# Side-chain changes in a nanobody against a BrnT family toxin

The starting design was a nanobody (VHH) modelled with all three CDR loops against a bacterial BrnT family toxin.

Target sequence: MKIEFDSNKSEKNSQERGLPFDNVKAFDWQTAVIIPDVRFDYPEPRLTATGFIDERLYVICFTLIAQGISVISFRKANKREVKKYEQQKSFSR

Starting binder sequence: QLQLVESGGGLVQAGGSMRLSCAASRNISNYLVGWHRQAPGKQRELVAKILRTFSVYADSVKGRFTISRDNTKNTVYLQMNSLKVEDTAVYYCAATPLGSDRDYWGQGTQVTVSS

The predicted pose of the binder on its target:
């Protein structure tokens, strides 16, 4: 899966959050929860994935591209998002 | 590993409809799956792509083609309506596991649209 991103956005995210977008390569997609981003009427569908890198939850906003995904944003999950992730996994049992 | 088998191609008159199927040899629910096409003398291009229930389309097929999936059958479909001669191409199914560098491709199926 190709992971594309704006290098300026990645560098800004690295400076502000310590999270260069290249770190998305370690994200566990198999257990991720993926939902639509419906906050706006985007020209292309945007998706939000919540999932693990190592033992911590992160949130990736992305779009679909021909050979993979294009990363829009990448951050740690907040407390509310962690609880939501845990609830969704409990109901899937 | 993962095998993809396309079917449903053939000859159709302009304005007609056709449905392509891509049967996967295993569960593909966490795969990025799409249809690509290559016309003679042209580069291969994305037609449609689906992840879960979310899909994107090439501008040239929006409103005419619909990609869908049935995870219980491990199958992805391309419904093609209002076909044009310009849609004539070999259509390929491709699947990529999320987080993987490995792409899987079907053998391709010919779609020929005659006027």
């Amino acid at each position: 899966m190709k992971i594309e991103f704006d290098s300026n956005k990645s560098e800004k995210n690295s400076q502000e959050r310590g999270l260069p977008f290249d770190n998305v390569k370690a994200f566990d997609w198999q257990t991720a929860v993926i939902i639509p981003d419906v906050r706006f009427d985007y020209p292309e569908p945007r998706l939000t994935a919540t999932g693990f890198i190592d033992e911590r939850l992160y949130v990736i906003c992305f779009t679909l591209i021909a050979q993979g995904i294009s990363v829009i944003s990448f951050r740690k999950a907040n407390k509310r998002e962690v609880k939501k992730y845990e609830q969704q996994k409990s109901f899937s049992r | 590993q993962l095998q993809l088998v396309e079917s449903g191609g053939g000859l159709v008159q302009a304005g007609g409809s056709m449905r392509l199927s891509c049967a996967a040899s295993r569960n593909i629910s966490n795969y990025l799956v799409g249809w690509h096409r290559q016309a003679p003398g042209k580069q291969r291009e994305l037609v449609a792509k689906i992840l879960r229930t979310f899909s994107v389309y090439a501008d040239s097929v929006k409103g005419r083609f619909t990609i869908s999936r049935d995870n219980t059958k491990n199958t992805v479909y391309l419904q093609m309506n209002s076909l044009k001669v310009e849609d004539t191409a070999v259509y390929y199914c491709a699947a990529t596991p999320l987080g993987s560098d490995r792409d899987y491709w079907g053998q391709g199926t010919q779609v020929t649209v005659s006027s």

Numbering runs sequentially along each chain and follows no antibody scheme. The binder's CDR2 lay across the target's strands, with Leu51 on Phe62 and Leu64, Phe54 on Ile35, Pro36 and Leu47, and Val56 on Pro45 and Leu64. Binder Leu46 and Lys49 met a target loop at Ala66. CDR1 reached target Gln30, Leu64 and Gly68, while CDR3 covered target Met1 and the helical Trp29.

All structures and outcomes described here were computed, not measured, and real binding may differ.

## 1. Lys49→Gln

Lys49→Gln in the binder's CDR2 sent predicted binding sharply up relative to the starting design. Lysine had rested against target Ile65 and Ala66 and hydrogen-bonded to the Ala66 backbone. Glutamine bonded instead to the backbones of Ile65 and Gln67, while binder Leu32 and His36 gained contact with target Gln67. An amide can both donate and accept hydrogen bonds, which probably suited this stretch of backbone. This candidate became the working design.

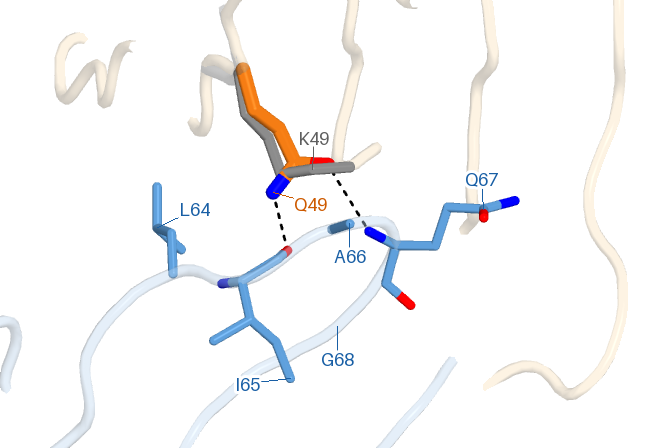
Lys49→Gln beside target Ile65, Ala66 and Gln67, with the old side chain gray, the new one orange and target residues blue. Each close-up shows one of several predicted models, with close polar atoms joined by dashes; the text counts only contacts that most of the models share.

## 2. Leu98→Tyr

Compared with the working design, Leu98→Tyr in CDR3 was predicted to reduce affinity greatly. Tyrosine kept leucine's contact with target Trp29 and added Gln30, but binder Asp103 and Trp105 lost their hold on target Gln67. Accommodating the larger ring may have displaced the loop, at a cost that new hydrogen bonds elsewhere did not repay.

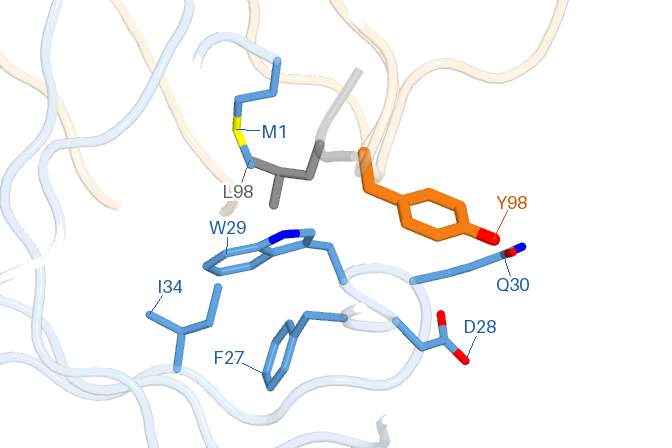
Leu98→Tyr with target Met1, Trp29 and Gln30.

## 3. Leu51→Tyr

With Leu51→Tyr in CDR2, the modelled complex seemed more loosely bound. Leucine had lain against target Phe62 and Leu64. Tyrosine kept Leu64 but exchanged Phe62 for Ile34 and Leu47, and binder Val56 came away from target Leu64. A rigid ring with a polar tip probably fitted this hydrophobic strand surface less well.

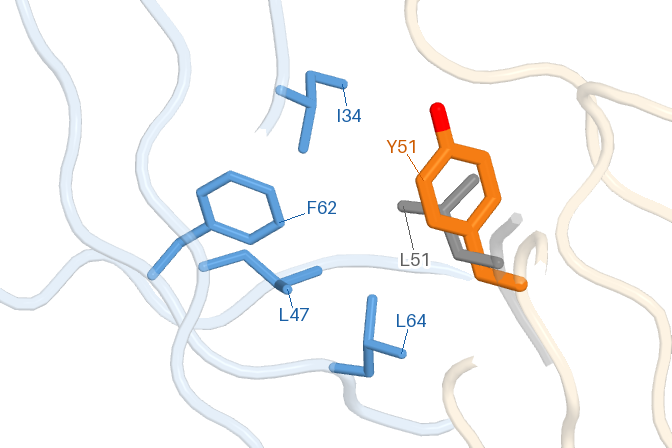
Leu51→Tyr among target Ile34, Leu47, Phe62 and Leu64.

## 4. Phe54→Leu

Phe54→Leu in CDR2 seemed to help predicted binding. In the working design, phenylalanine had touched target Pro36 and Leu47, whereas leucine settled against Pro45, Arg46, Leu47 and Leu64. Binder Leu51 also reached target Leu47, although Gln49 lost its bond to target Ile65. The smaller, more flexible side chain may have nested better between loop and strands. The change was carried forward.

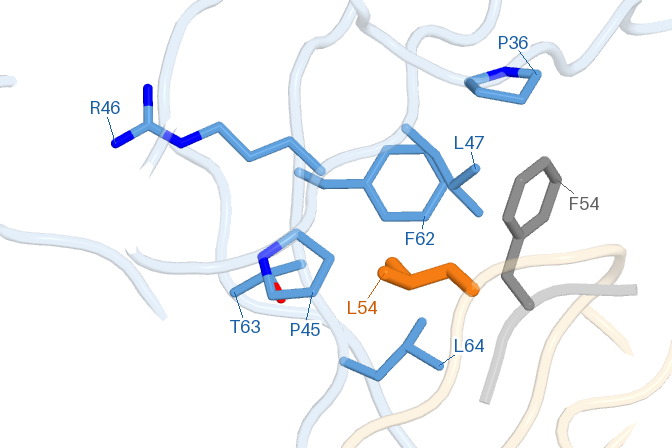
Phe54→Leu with target Pro36, Pro45, Arg46, Leu47 and Leu64.

## 5. Leu98→Gly

Leu98→Gly in CDR3 brought predicted binding far below that of the working design. Leucine had leaned on target Trp29, but glycine only grazed Trp29 and Met1, and binder Asp103 lost its hydrogen bond to target Gln67. Lost hydrophobic cover and a more flexible loop probably outweighed the bonds that binder Asn30 gained to the target backbone.

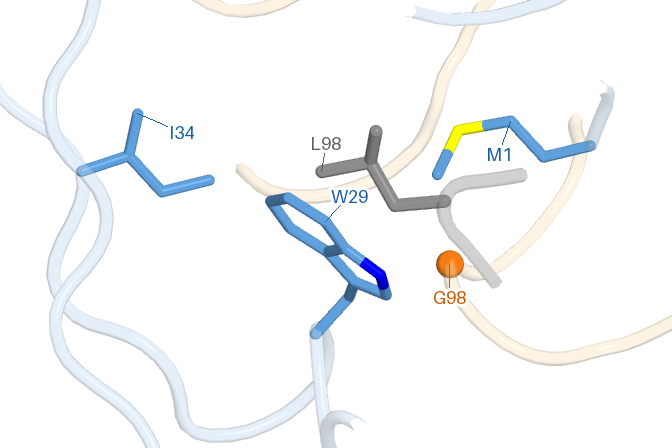
Leu98→Gly near target Met1, Trp29 and Ile34.

## 6. Ser100→Gly

Ser100→Gly in CDR3 was predicted to preserve affinity at about the working design's level. Both residues made the same main-chain hydrogen bond with the backbone of target Met1. That bond needs no side chain, which may explain why the hydroxyl was dispensable. The working design kept serine.

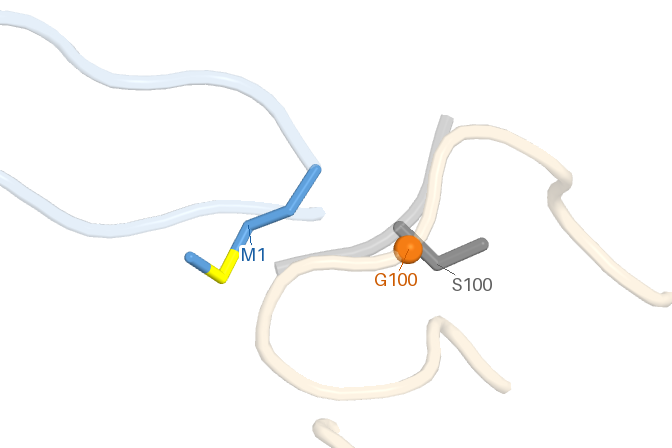
Ser100→Gly beside target Met1.

## 7. Thr96→Tyr

With Thr96→Tyr in CDR3, the predicted complex appeared much more loosely bound. Tyrosine retained threonine's contact with target Met1 and extended to Gln67, forming a hydrogen bond. Binder Asp103 lost its own bond to that glutamine, and Gln49 left target Leu64. The bulky ring may have made its new interactions at the expense of better ones.

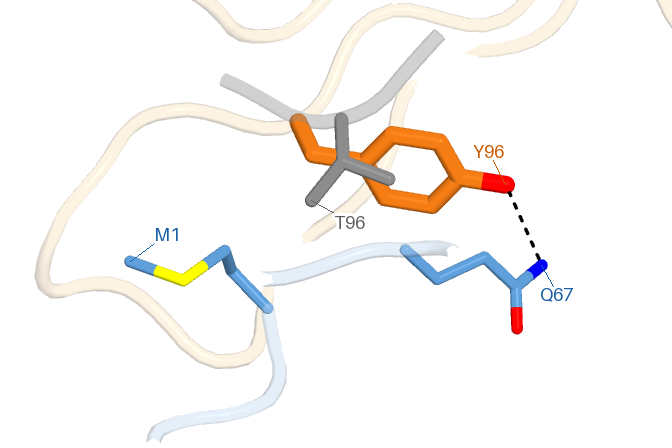
Thr96→Tyr with target Met1 and Gln67.

## 8. Arg52→Glu

Arg52→Glu in CDR2 appeared to help binding in the model. Arginine had touched target Ile34, and glutamate touched both Ile34 and Leu47. In CDR1, Asn30 gained hydrogen bonds with target Trp29, Gln30 and Ala32, while Leu32 lost contact with target Met1 and Gly68. Glutamate formed no salt bridge, so the benefit may have come from removing a long, positively charged side chain from a hydrophobic patch. This candidate became the working design.

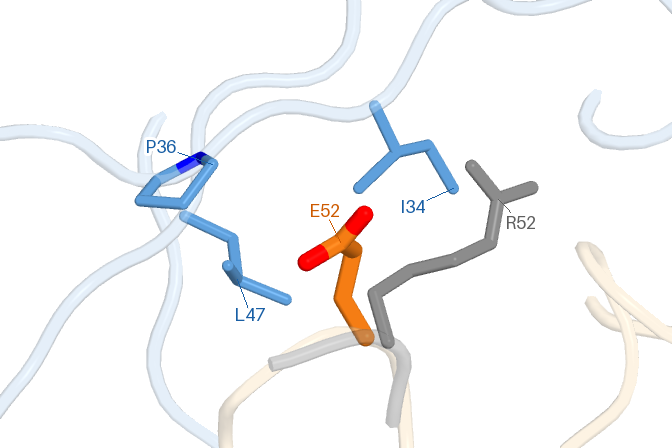
Arg52→Glu near target Ile34, Pro36 and Leu47.

## 9. Gly99→Met

Gly99→Met in CDR3 lowered predicted binding relative to the working design. Glycine had scarcely met the target, whereas methionine reached Met1, Ile3, Trp29 and Ile69. However, binder Ser100 and Asp101 both lost their hydrogen bonds to the target Met1 backbone. Making room for the side chain probably pulled the loop off this anchor.

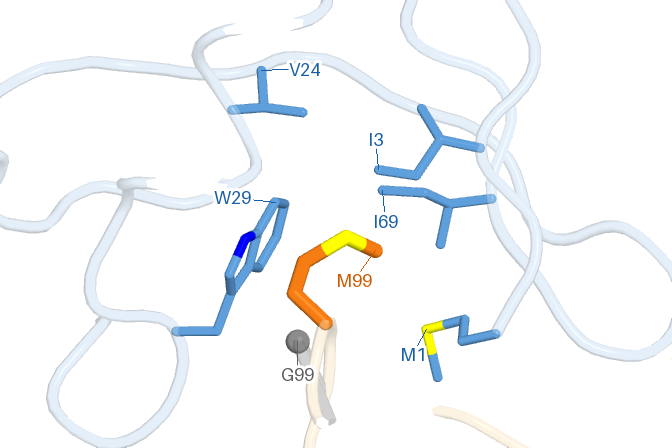
Gly99→Met among target Met1, Ile3, Trp29 and Ile69.

## 10. Leu54→Ile

Against the working design, Leu54→Ile in CDR2 was predicted to reduce affinity. Isoleucine kept target Pro45 and Leu47 but gave up Arg46 and Leu64 for Pro36, resembling the earlier phenylalanine. Since leucine and isoleucine are isomers, shape was the likely cause: branching nearer the backbone directs the same bulk elsewhere.

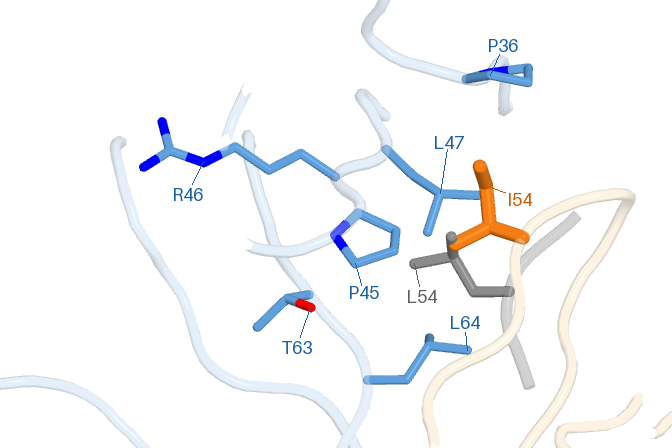
Leu54→Ile with target Pro36, Pro45, Arg46, Leu47 and Leu64.

## 11. Ser100→Arg

With Ser100→Arg in CDR3, the computed complex seemed less tightly bound. The backbone hydrogen bond with target Met1 persisted, and arginine found no additional partner. The contacts did not explain the decline.

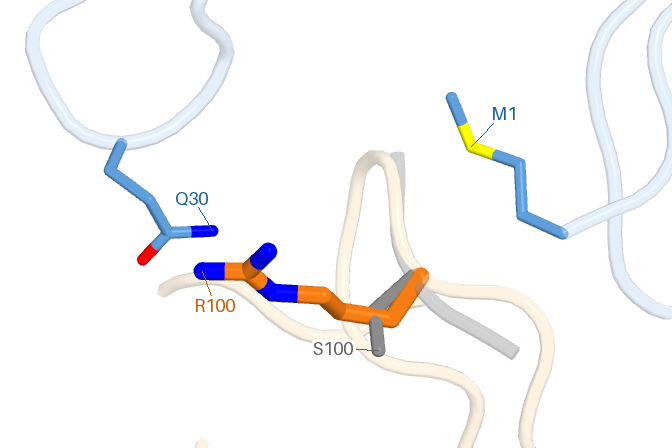
Ser100→Arg near target Met1 and Gln30.

## 12. Ser55→Asp

Ser55→Asp in CDR2 seemed to hurt predicted binding. Serine had only brushed target Leu64, and aspartate made no lasting contact with the target. A charge beside this hydrophobic surface may have been unfavorable, but so small a difference in contacts left the cause uncertain.

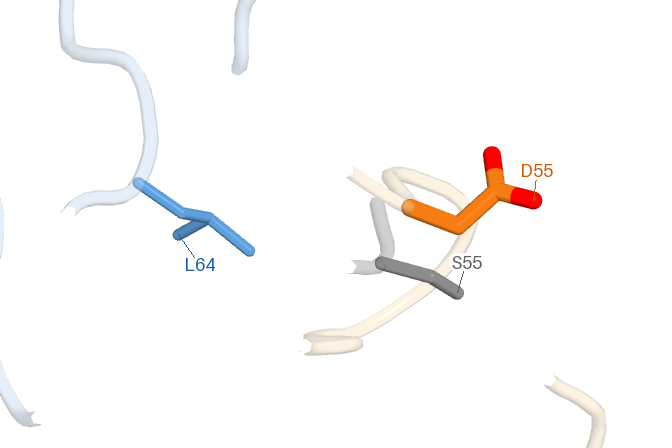
Ser55→Asp with target Leu64.

## 13. Leu98→Phe

Leu98→Phe in CDR3 took predicted binding steeply down from the working design. Phenylalanine kept target Met1 and Trp29 and reached on to Phe62 and Ile69. However, the backbone hydrogen bonds from binder residues 98 and 30 to target Gln30 disappeared, as did the bond from Ser100 to target Met1. As with tyrosine, an aromatic ring seemed too bulky to leave the surrounding bonds intact.

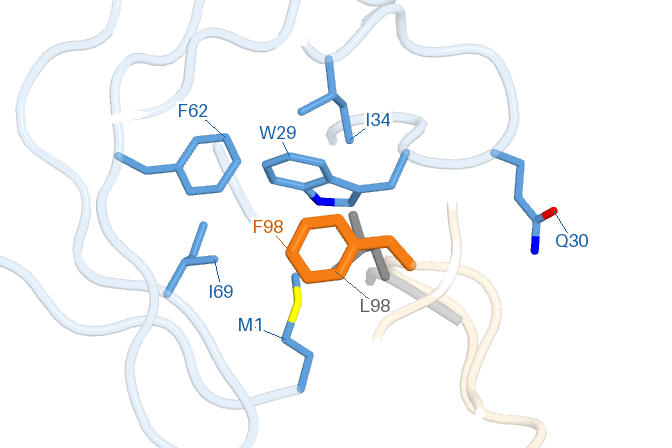
Leu98→Phe among target Met1, Trp29, Gln30, Phe62 and Ile69.

## 14. Leu51→Trp

Leu51→Trp in CDR2 was expected to reduce affinity greatly compared with the working design. Leucine had sat among target Leu47, Phe62 and Leu64. The tryptophan candidate could not be placed reliably, so its contacts were unknown. Crowding by the large indole ring was plausible but unconfirmed.

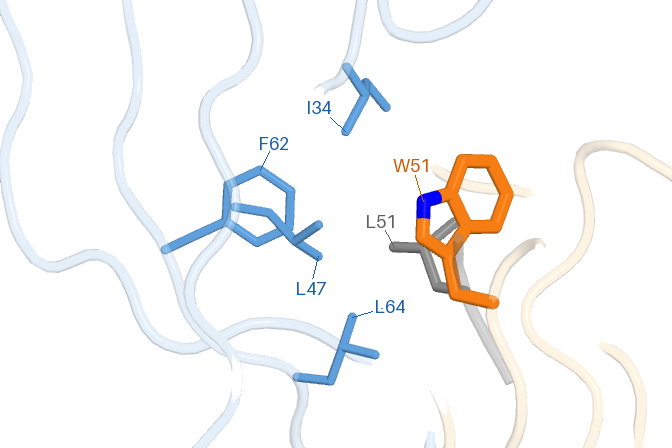
Leu51→Trp with target Ile34, Leu47, Phe62 and Leu64.

## 15. Glu52→Val

With Glu52→Val in CDR2, the modelled complex seemed about as tightly bound. Valine touched target Ile34 and Leu47 just as glutamate had, although binder Val56 lost target Ile65. This suggested that negative charge was unnecessary here and that the earlier gain owed more to removing arginine. The working design kept glutamate.

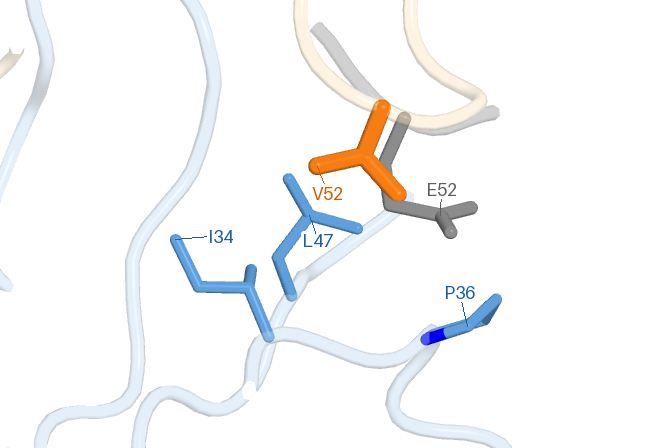
Glu52→Val beside target Ile34, Pro36 and Leu47.

## 16. Thr53→Trp

Thr53→Trp in CDR2 appeared to hurt predicted binding severely. Threonine had rested on target Pro36, and no dependable arrangement emerged for tryptophan. The site may lack room for so large a side chain, though there were no reliable contacts to confirm this.

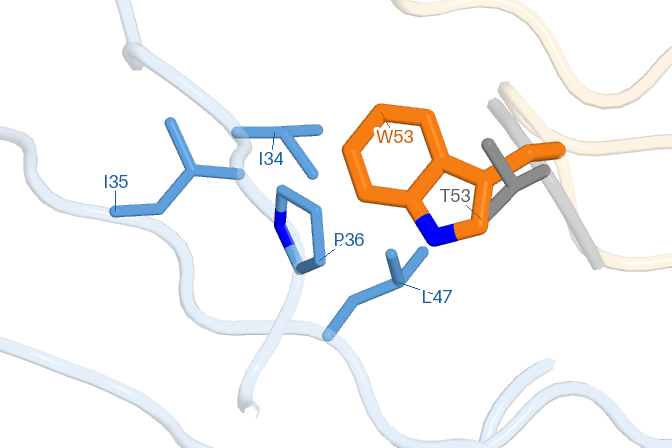
Thr53→Trp with target Ile34, Ile35, Pro36 and Leu47.

## 17. Leu51→Tyr

Leu51→Tyr, now in a CDR2 carrying Glu52 and Leu54, left predicted binding far below that of the working design. Tyrosine again traded target Phe62 for Ile34. This time binder Asn30 also lost its hydrogen bonds with target Trp29, Gln30 and Ala32, which may explain why the penalty exceeded that of candidate 3.

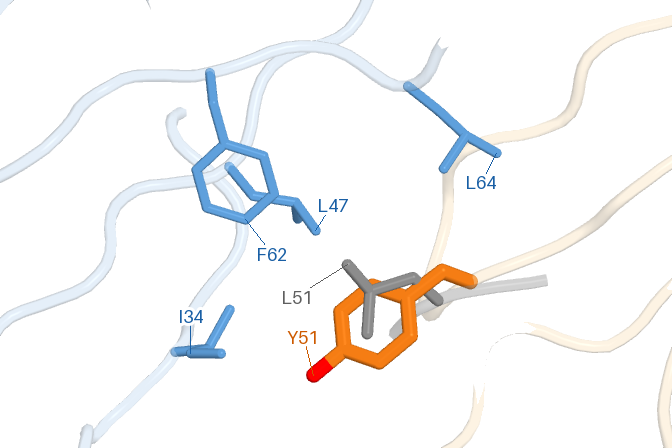
Leu51→Tyr beside target Ile34, Leu47, Phe62 and Leu64.

## 18. Gly99→Glu

Relative to the working design, Gly99→Glu in CDR3 was predicted to reduce affinity sharply. Where glycine had made little contact, glutamate pressed against target Asp28, Trp29 and Gln30 and bonded to the backbones of the latter two. Its carboxylate lay near that of Asp28, and binder Asn30 lost its bonds with target Trp29, Gln30 and Ala32. Charge repulsion and competition with Asn30 probably both contributed.

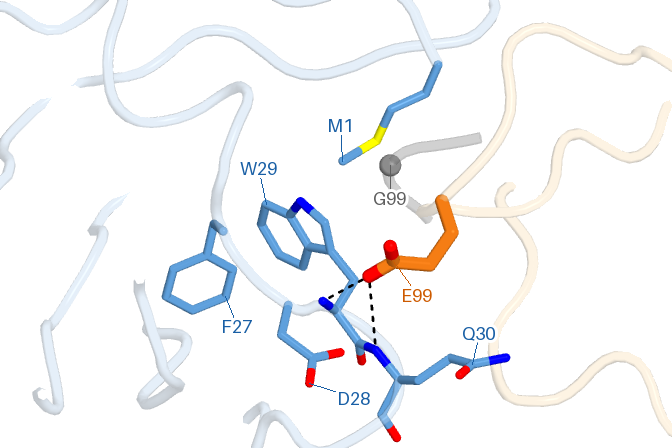
Gly99→Glu near target Asp28, Trp29 and Gln30.

## The best design and what the target favors

Candidate 8, carrying Lys49→Gln, Phe54→Leu and Arg52→Glu, was the best overall. It was predicted to bind far better than the starting design, and its interface was modelled with confidence.

Final binder sequence: QLQLVESGGGLVQAGGSMRLSCAASRNISNYLVGWHRQAPGKQRELVAQILETLSVYADSVKGRFTISRDNTKNTVYLQMNSLKVEDTAVYYCAATPLGSDRDYWGQGTQVTVSS

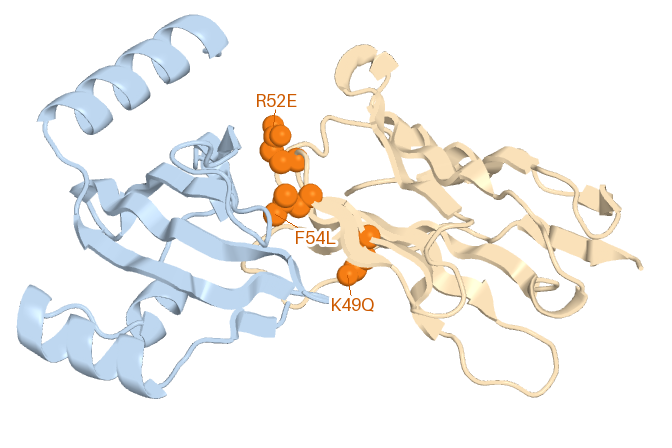
The final complex, with the target pale blue, the binder pale orange and the changed side chains Gln49, Glu52 and Leu54 as orange spheres.

The predictions favored moderately sized aliphatic side chains on the target's hydrophobic surfaces. Leucine was the best residue tried at binder position 51 (on target Leu47, Phe62 and Leu64), position 54 (on target Pro45, Arg46, Leu47 and Leu64) and position 98 (on target Met1 and Trp29). At binder position 52, glutamate and valine served about equally.

They also favored hydrogen bonds to the target backbone: from the binder's Gln49 amide to Gln67, from its Asn30 amide to Trp29 and Ala32, and from its Ser100 backbone and Asp101 to Met1. Small residues suited that part of CDR3, with glycine at 99 and serine or glycine at 100.

The predictions argued against aromatic rings at binder positions 51, 53, 54, 96 and 98, glycine at 98, arginine at 52 or 100, aspartate at 55, and an acidic group beside target Asp28. Larger side chains that added contacts while displacing existing hydrogen bonds repeatedly lowered predicted affinity.